Scientist: The target is the energy transducer TonB from Bacteroidota, possibly just one domain of it: MKVYYLILAVMISPLVGMSQVVEATESKEEVYTIVERMPEFPGGNKAMFEFLGNNIEYPPKAKAKNIQGKVYVNFTISKDGTIRDVKVLRKAHKLLDAEAVRVIKIMPDWIPGMQRGEMVSVSYNLPINFSLTGRKKKNKK

The starting binder is a nanobody, numbered sequentially along its chain: DVQLQESGGGLVQAGGSLRLSCAASGSTSSFFMSGWWRQAPGKEREFVARIFSDGDTDLADSVKGRFTISIDSAENTLALQMNRLKPEDTAVYYCFAVNHFTYWGQGTQVTVSS

The predicted pose of the binder on its target:
Amino acid sequence: MKVYYLILAVMISPLVGMSQVVEATESKEEVYTIVERMPEFPGGNKAMFEFLGNNIEYPPKAKAKNIQGKVYVNFTISKDGTIRDVKVLRKAHKLLDAEAVRVIKIMPDWIPGMQRGEMVSVSYNLPINFSLTGRKKKNKK
Amino acid sequence: DVQLQESGGGLVQAGGSLRLSCAASGSTSSFFMSGWWRQAPGKEREFVARIFSDGDTDLADSVKGRFTISIDSAENTLALQMNRLKPEDTAVYYCFAVNHFTYWGQGTQVTVSS
Repeated sequence: MKVYYLILAVMISPLVGMSQVVEATESKEEVYTIVERMPEFPGGNKAMFEFLGNNIEYPPKAKAKNIQGKVYVNFTISKDGTIRDVKVLRKAHKLLDAEAVRVIKIMPDWIPGMQRGEMVSVSYNLPINFSLTGRKKKNKK
Repeated sequence: DVQLQESGGGLVQAGGSLRLSCAASGSTSSFFMSGWWRQAPGKEREFVARIFSDGDTDLADSVKGRFTISIDSAENTLALQMNRLKPEDTAVYYCFAVNHFTYWGQGTQVTVSS
């Protein structure tokens, strides 16, 4: 019960409220943070990281200026598995933030969370790392 | 499962100080962010402070210069040092911690009398 209200407060943090907050911030829908079965990307974490590696497009202007960083994205996995309410919890750079949001929005439907035998909407946090060190160019083509 | 436990709340005179602590138990995975929210009676929840794993901090304007957030690396506990307390700081203070999931404590009462 009190968990529902606390997650809404986190999602409305000052950093999120001043940027690209979408209409979903006005939703009164019940969203959980911790449930008996947490939501899962189809195929698990390994499949999720493969999806990110195959679908992230390092912004050319950011790459040219050696702009790097982690973007921490919060989103809701609805009880039907669809993603909504994509928000940046911690910004890195406008170009990186925009790409992180884009790649989350194109994810396939997730396996939804479950609480007491019912599918429920759950909040999830995902860091997206933009790094130009090492072997970052392999999967772009 | 992670459980967060606040301590250090209580009654204090205006102008006084309190130090809140938040300890994590259970699977104590590294968090990338942790912090505090508060809620006064009849008011909406209000962000207070947060700290990232790299040491960066953000504080609400209403507490800047008076509150300090830190992590005690020896005890692996989150702390909120509250100085020059005002009656307006009276609230239940909730700690939170974030990895892939968001965890919340049960809250601790802070009462500042004038």

How does it sit?

Colleague: All structures and binding outcomes here are computed predictions, not measurements. The binder's CDR3 lies along a target strand, hydrogen bonding to Asn125 and touching Tyr124, and also reaches target loop residues Thr33, Ile34 and Met38. In CDR2, Asp54 and Asp56 form salt bridges with the target's Arg90, while Phe32 in CDR1 rests against its Tyr72 and Asn125.

Scientist: Does a design with glutamate in place of Phe32 bind better or worse?

Colleague: Much worse, by prediction. The ring's packing on the target's Tyr72 and Asn125 gives way to no dependable pose at all. A charged carboxylate is probably a poor substitute against an aromatic surface.

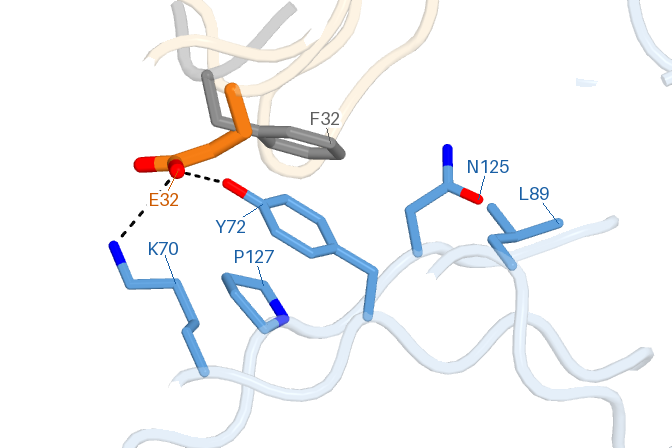
Glutamate in place of Phe32 near target Tyr72 and Asn125, with the old side chain gray, the new one orange and target residues blue. In every panel, a dashed line is a polar contact in that particular model; the description keeps to bonds found in a majority of the models.

Scientist: Does glutamate in place of Arg50, in CDR2, hurt binding?

Colleague: Yes, predicted binding suffers badly. Arginine donates a hydrogen bond to the backbone of the target's Leu89. Glutamate cannot, and it reverses the charge beside an already acidic loop, which may explain why no clear pose emerges.

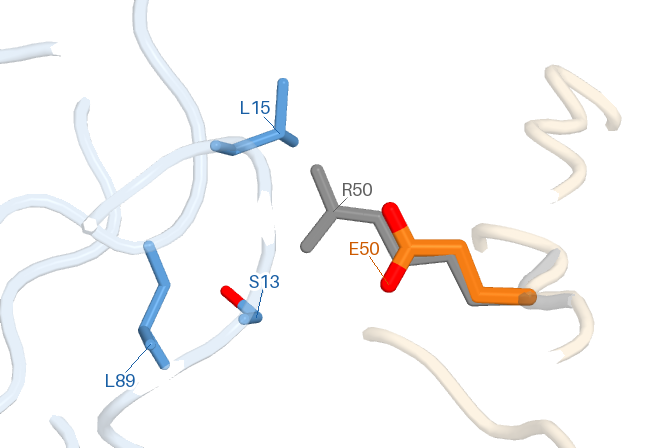
Glutamate in place of Arg50, overlaid on the parent pose near target Leu89.

Scientist: With tyrosine in place of His100 and valine in place of Thr102, would the binder lose grip?

Colleague: Yes, its modelled grip loosens greatly. Both original CDR3 residues hydrogen bond to the target's Asn125, with His100 also touching Tyr124 and Thr102 holding Thr33. The design has no reliable placement, and this pair alone cannot tell us which mutation is responsible.

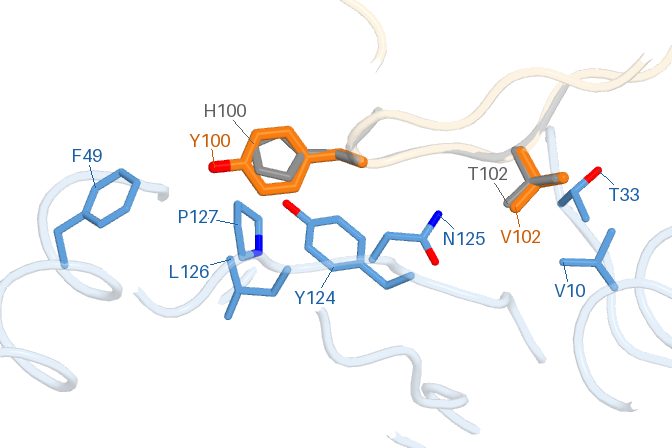
Tyrosine in place of His100 and valine in place of Thr102, overlaid on the parent pose near target Thr33, Tyr124 and Asn125.

Scientist: What happens with asparagine in place of Arg50?

Colleague: Binding is expected to deteriorate sharply, with no settled pose. Asparagine can donate hydrogen bonds, but may be too short to reach the target's Leu89 backbone. Since a neutral replacement also fares badly, arginine's length or positive charge probably matters.

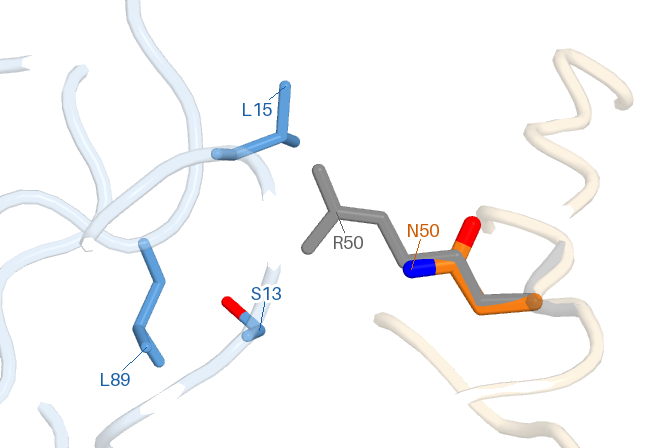
Asparagine in place of Arg50, overlaid on the parent pose near target Leu89.

Scientist: Is binding better or worse with glutamate in place of Asp58 and tryptophan in place of Val98?

Colleague: Far worse in the prediction, and the pose becomes uncertain. Asp58 in CDR2 has no lasting target contact, while Val98 in CDR3 sits against the target's Asn125. A bulky indole might crowd that strand, but the two mutations aren't separated.

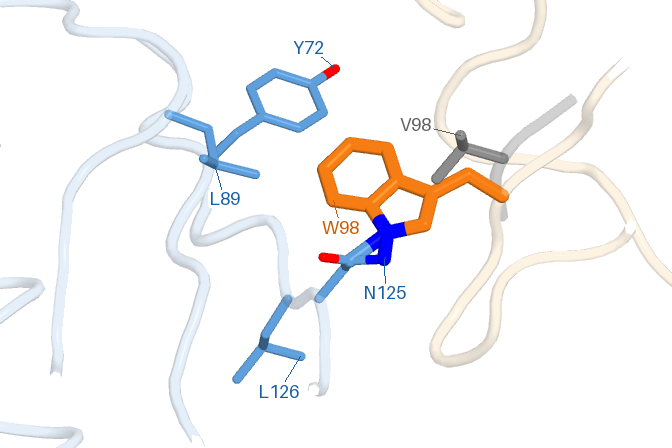
Tryptophan in place of Val98, near target Tyr72, Leu89 and Asn125.

Scientist: Does phenylalanine in place of His100 hurt?

Colleague: No, it is predicted to help. Histidine's side-chain hydrogen bond to the target's Asn125 goes, but the backbone bonds remain. As the pose shifts, the ring keeps Tyr124 and adds the target's Phe49, Leu126 and Pro127. That greasy patch seems to suit a nonpolar ring, and this design becomes the parent sequence.

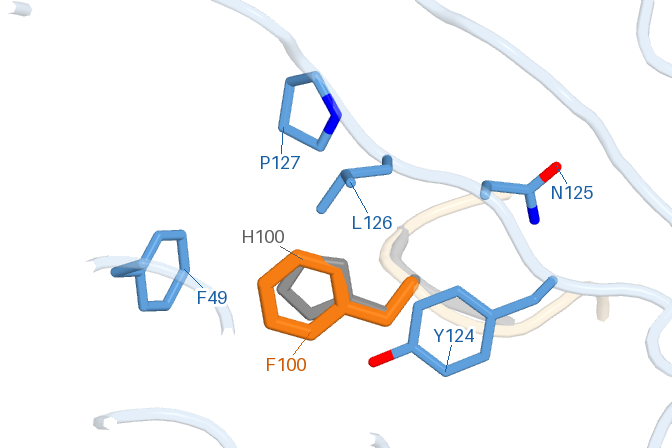
Phenylalanine in place of His100, among target Phe49, Tyr124, Leu126 and Pro127.

Scientist: Would threonine in place of Asp56 loosen its grip?

Colleague: Yes, the computed grip is far weaker, and no convincing pose remains. Neutral threonine cannot reproduce aspartate's salt bridge with the target's Arg90, and the binder's Asp54 apparently isn't enough by itself.

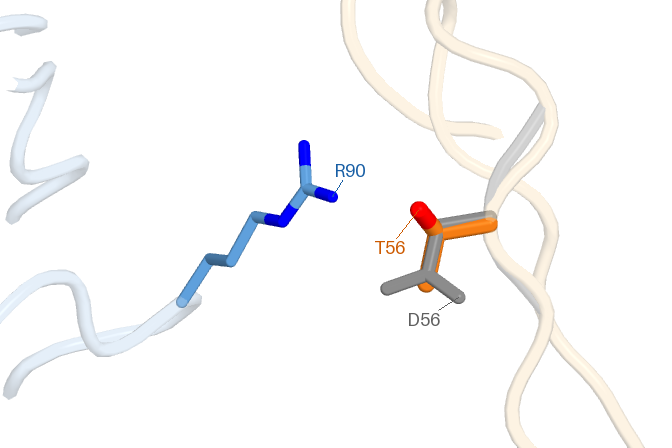
Threonine in place of Asp56, overlaid on the parent pose near target Arg90.

Scientist: What does isoleucine in place of Val98 do?

Colleague: Predicted binding stays about level. Both branched side chains lean on the target's Asn125. The pose moves, and the binder's Phe32 trades contact with the target's Leu89 for Pro127. The extra carbon seems tolerated without adding much, so the parent sequence keeps valine.

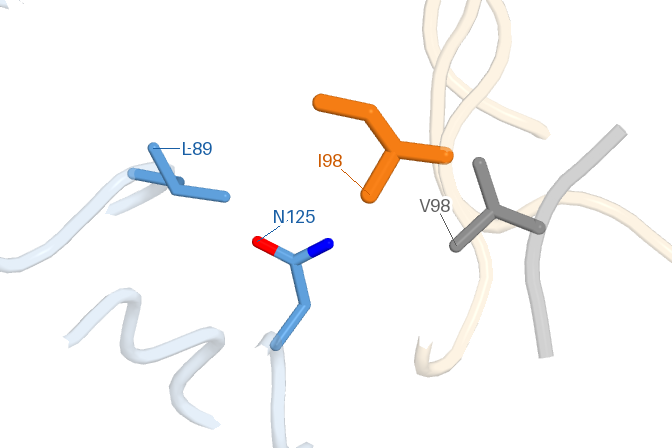
Isoleucine in place of Val98, near target Leu89 and Asn125.

Scientist: Better or worse with leucine in place of Phe32 and aspartate in place of Phe101?

Colleague: Predicted binding drops steeply, with no trustworthy pose. In the parent, Phe32 meets the target's Tyr72, Leu89 and Asn125, while Phe101 in CDR3 nestles against Ile34, Met38 and Tyr124. Burying a charge there looks costly, though losing either ring could contribute.

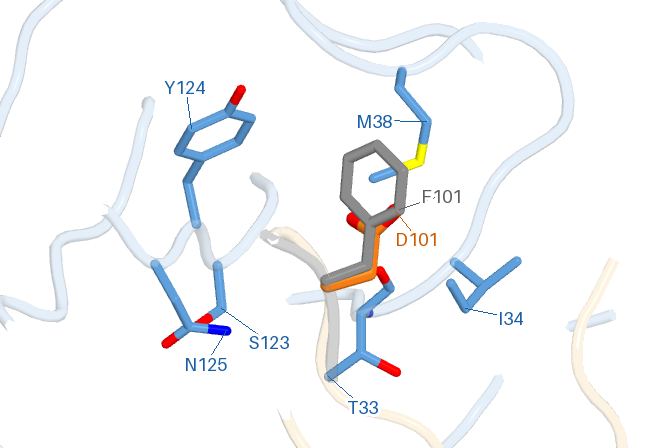
Aspartate in place of Phe101, overlaid on the parent pose near target Ile34, Met38 and Tyr124.

Scientist: Does valine in place of Thr102 hurt on its own?

Colleague: Yes, modelled binding suffers severely, and the placement is unresolved. Threonine touches the target's Thr33, bonds to it through the backbone, and offers its hydroxyl to Asn125. Valine has nearly the same shape but no hydroxyl, so that hydrogen bond is probably important. This mutation could also account for the earlier result with tyrosine at 100.

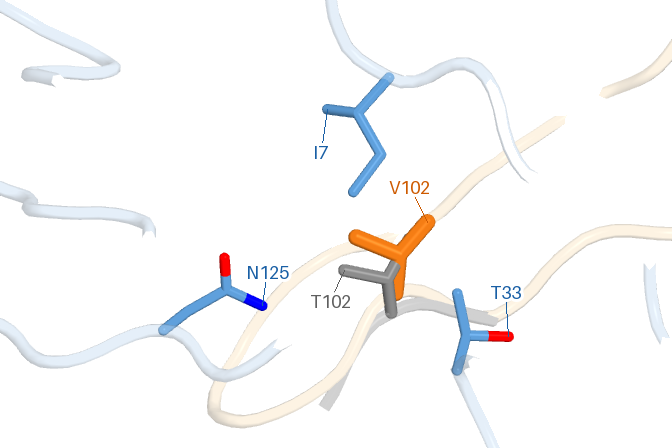
Valine in place of Thr102, overlaid on the parent pose near target Thr33 and Asn125.

Scientist: Would the binder lose grip with tryptophan in place of Phe52 and isoleucine in place of Val98?

Colleague: No, its grip is predicted to tighten. In CDR2, Phe52 touches only the target's Arg90, whereas tryptophan also spans Tyr72 and Leu89. Ile98 stays on Asn125, and the pose shifts, with the binder's Phe32 again exchanging Leu89 for Pro127. Isoleucine alone is about neutral, so the broader ring probably supplies the gain. Both mutations enter the parent sequence.

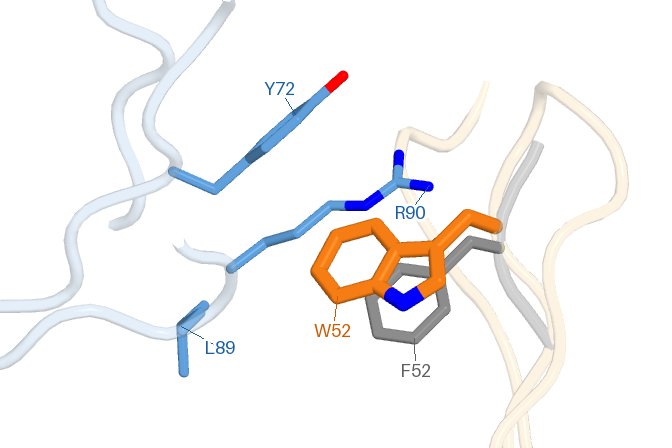
Tryptophan in place of Phe52, against target Tyr72, Leu89 and Arg90.

Scientist: What happens with leucine in place of Phe100?

Colleague: Binding likely deteriorates. Leucine retains contact with the target's Tyr124 and Leu126 and the backbone-to-backbone bond with Asn125, but loses Pro127 and the additional hydrogen bond to Asn125. Being hydrophobic seems insufficient without the ring's reach.

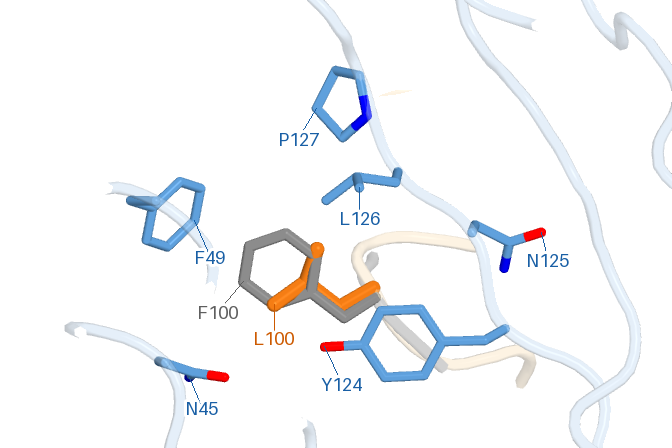
Leucine in place of Phe100, near target Tyr124, Asn125, Leu126 and Pro127.

Scientist: And is leucine in place of Phe100 together with aspartate in place of Tyr103 better or worse than the parent sequence?

Colleague: Far worse, as modelled, with no stable pose. Besides changing the ring on the target's strand, this removes Tyr103's packing on the target's Ile34. Leucine alone costs less, so putting a charge by that nonpolar residue probably adds to the damage.

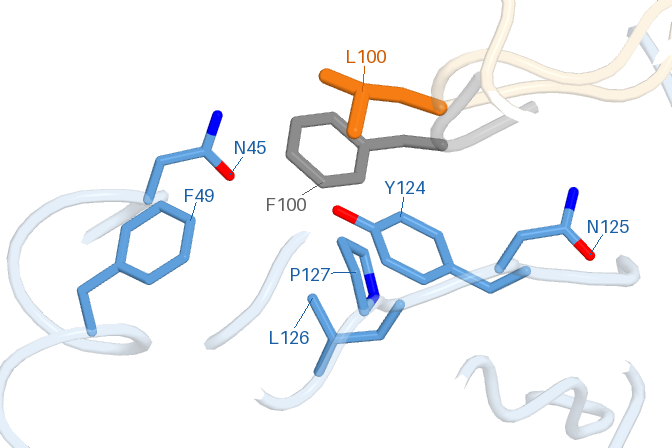
Leucine in place of Phe100, overlaid on the parent pose near target Tyr124, Leu126 and Pro127.

Scientist: Is there any harm in methionine in place of Trp52 with leucine in place of Phe101?

Colleague: Yes, a large predicted loss, and no pose is well supported. Trp52 covers the target's Tyr72, Leu89 and Arg90, and Phe101 covers Ile34, Met38 and Tyr124. Smaller, nonaromatic side chains may underfill these sites, though I can't divide the loss between them.

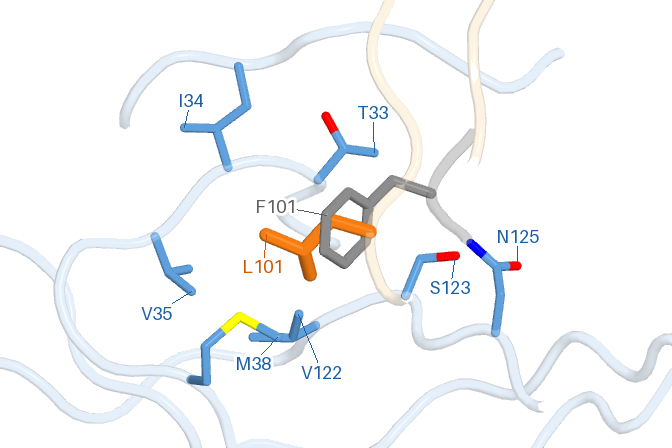
Leucine in place of Phe101, near target Ile34 and Met38.

Scientist: Would tyrosine in place of Phe100 plus valine in place of Thr102 weaken the grip?

Colleague: Yes, the expected grip is much looser, without a credible pose. Phe100 lines the target's strand from Tyr124 to Pro127, and Thr102 links Thr33 and Asn125. Valine alone is already very damaging in an earlier parent, so this says little about tyrosine.

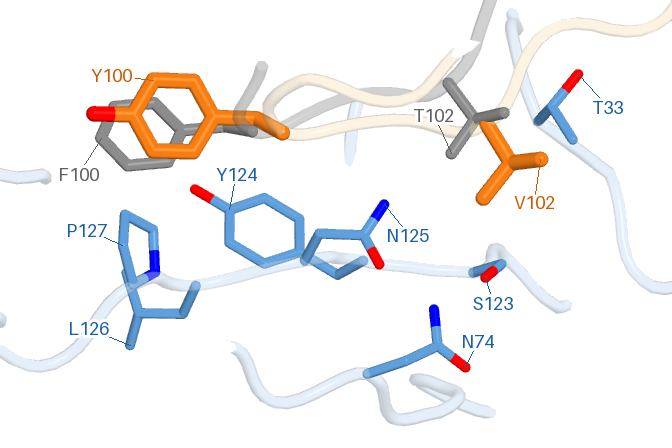
Tyrosine in place of Phe100 and valine in place of Thr102, near target Thr33, Tyr124, Asn125 and Pro127.

Scientist: What happens with leucine in place of Phe32 and threonine in place of Asp56?

Colleague: Predicted binding falls a long way, and the pose is again doubtful. The mutations remove a ring from the target's Tyr72 and Pro127 and a salt bridge from Arg90. Threonine alone does similar damage in an earlier parent, so leucine's effect remains unknown.

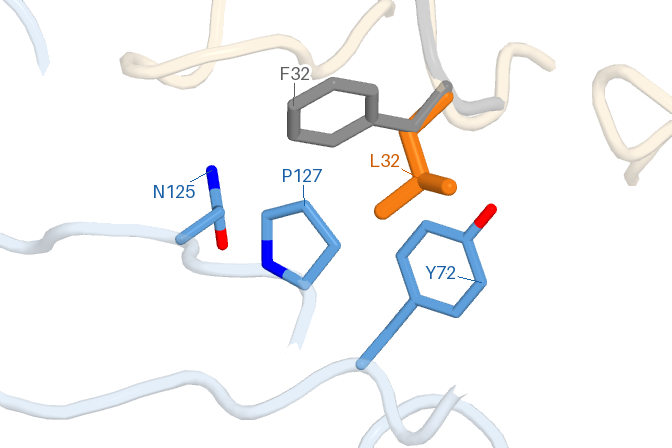
Leucine in place of Phe32, overlaid on the parent pose near target Tyr72 and Pro127.

Scientist: Which design is best overall?

Colleague: The one carrying Trp52, Ile98 and Phe100: DVQLQESGGGLVQAGGSLRLSCAASGSTSSFFMSGWWRQAPGKEREFVARIWSDGDTDLADSVKGRFTISIDSAENTLALQMNRLKPEDTAVYYCFAINFFTYWGQGTQVTVSS

It is predicted to bind far better than the start, although the modelled interface is only moderately certain. In that model, framework Glu44 also pairs with the target's Lys2, and framework Arg45 rests on its Tyr5 and Leu8.

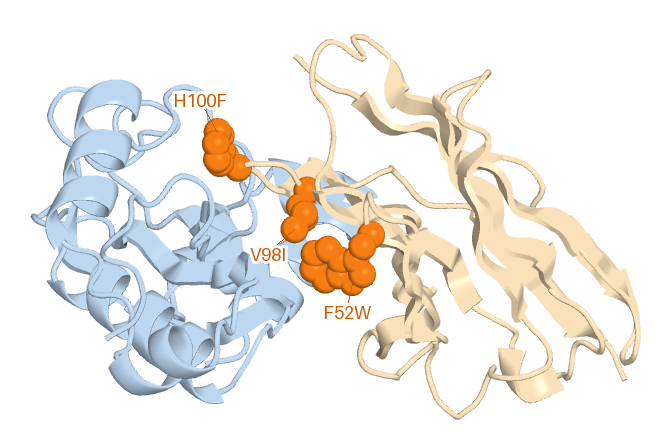
The whole final complex, with the target pale blue, the binder pale orange and side chains that differ from the start as orange spheres.

Scientist: So what does this target want from a binder?

Colleague: The predictions favor a CDR3 whose backbone hydrogen bonds to the target's Asn125, with phenylalanine at 100 covering Tyr124, Leu126 and Pro127, and a threonine hydroxyl at 102. Valine or isoleucine serves at 98. Around the target's Arg90, they favor a broad tryptophan at 52 and acidic partners, with direct evidence for Asp56. Arg50 is worth keeping, though its Leu89 bond is absent from the final model. So are the rings at 32, 101 and 103, although that evidence comes mostly from paired mutations. They disfavor charges on the nonpolar patches, a smaller side chain at 100, and loss of the polar groups at 56 and 102 that pair with Arg90 and Asn125.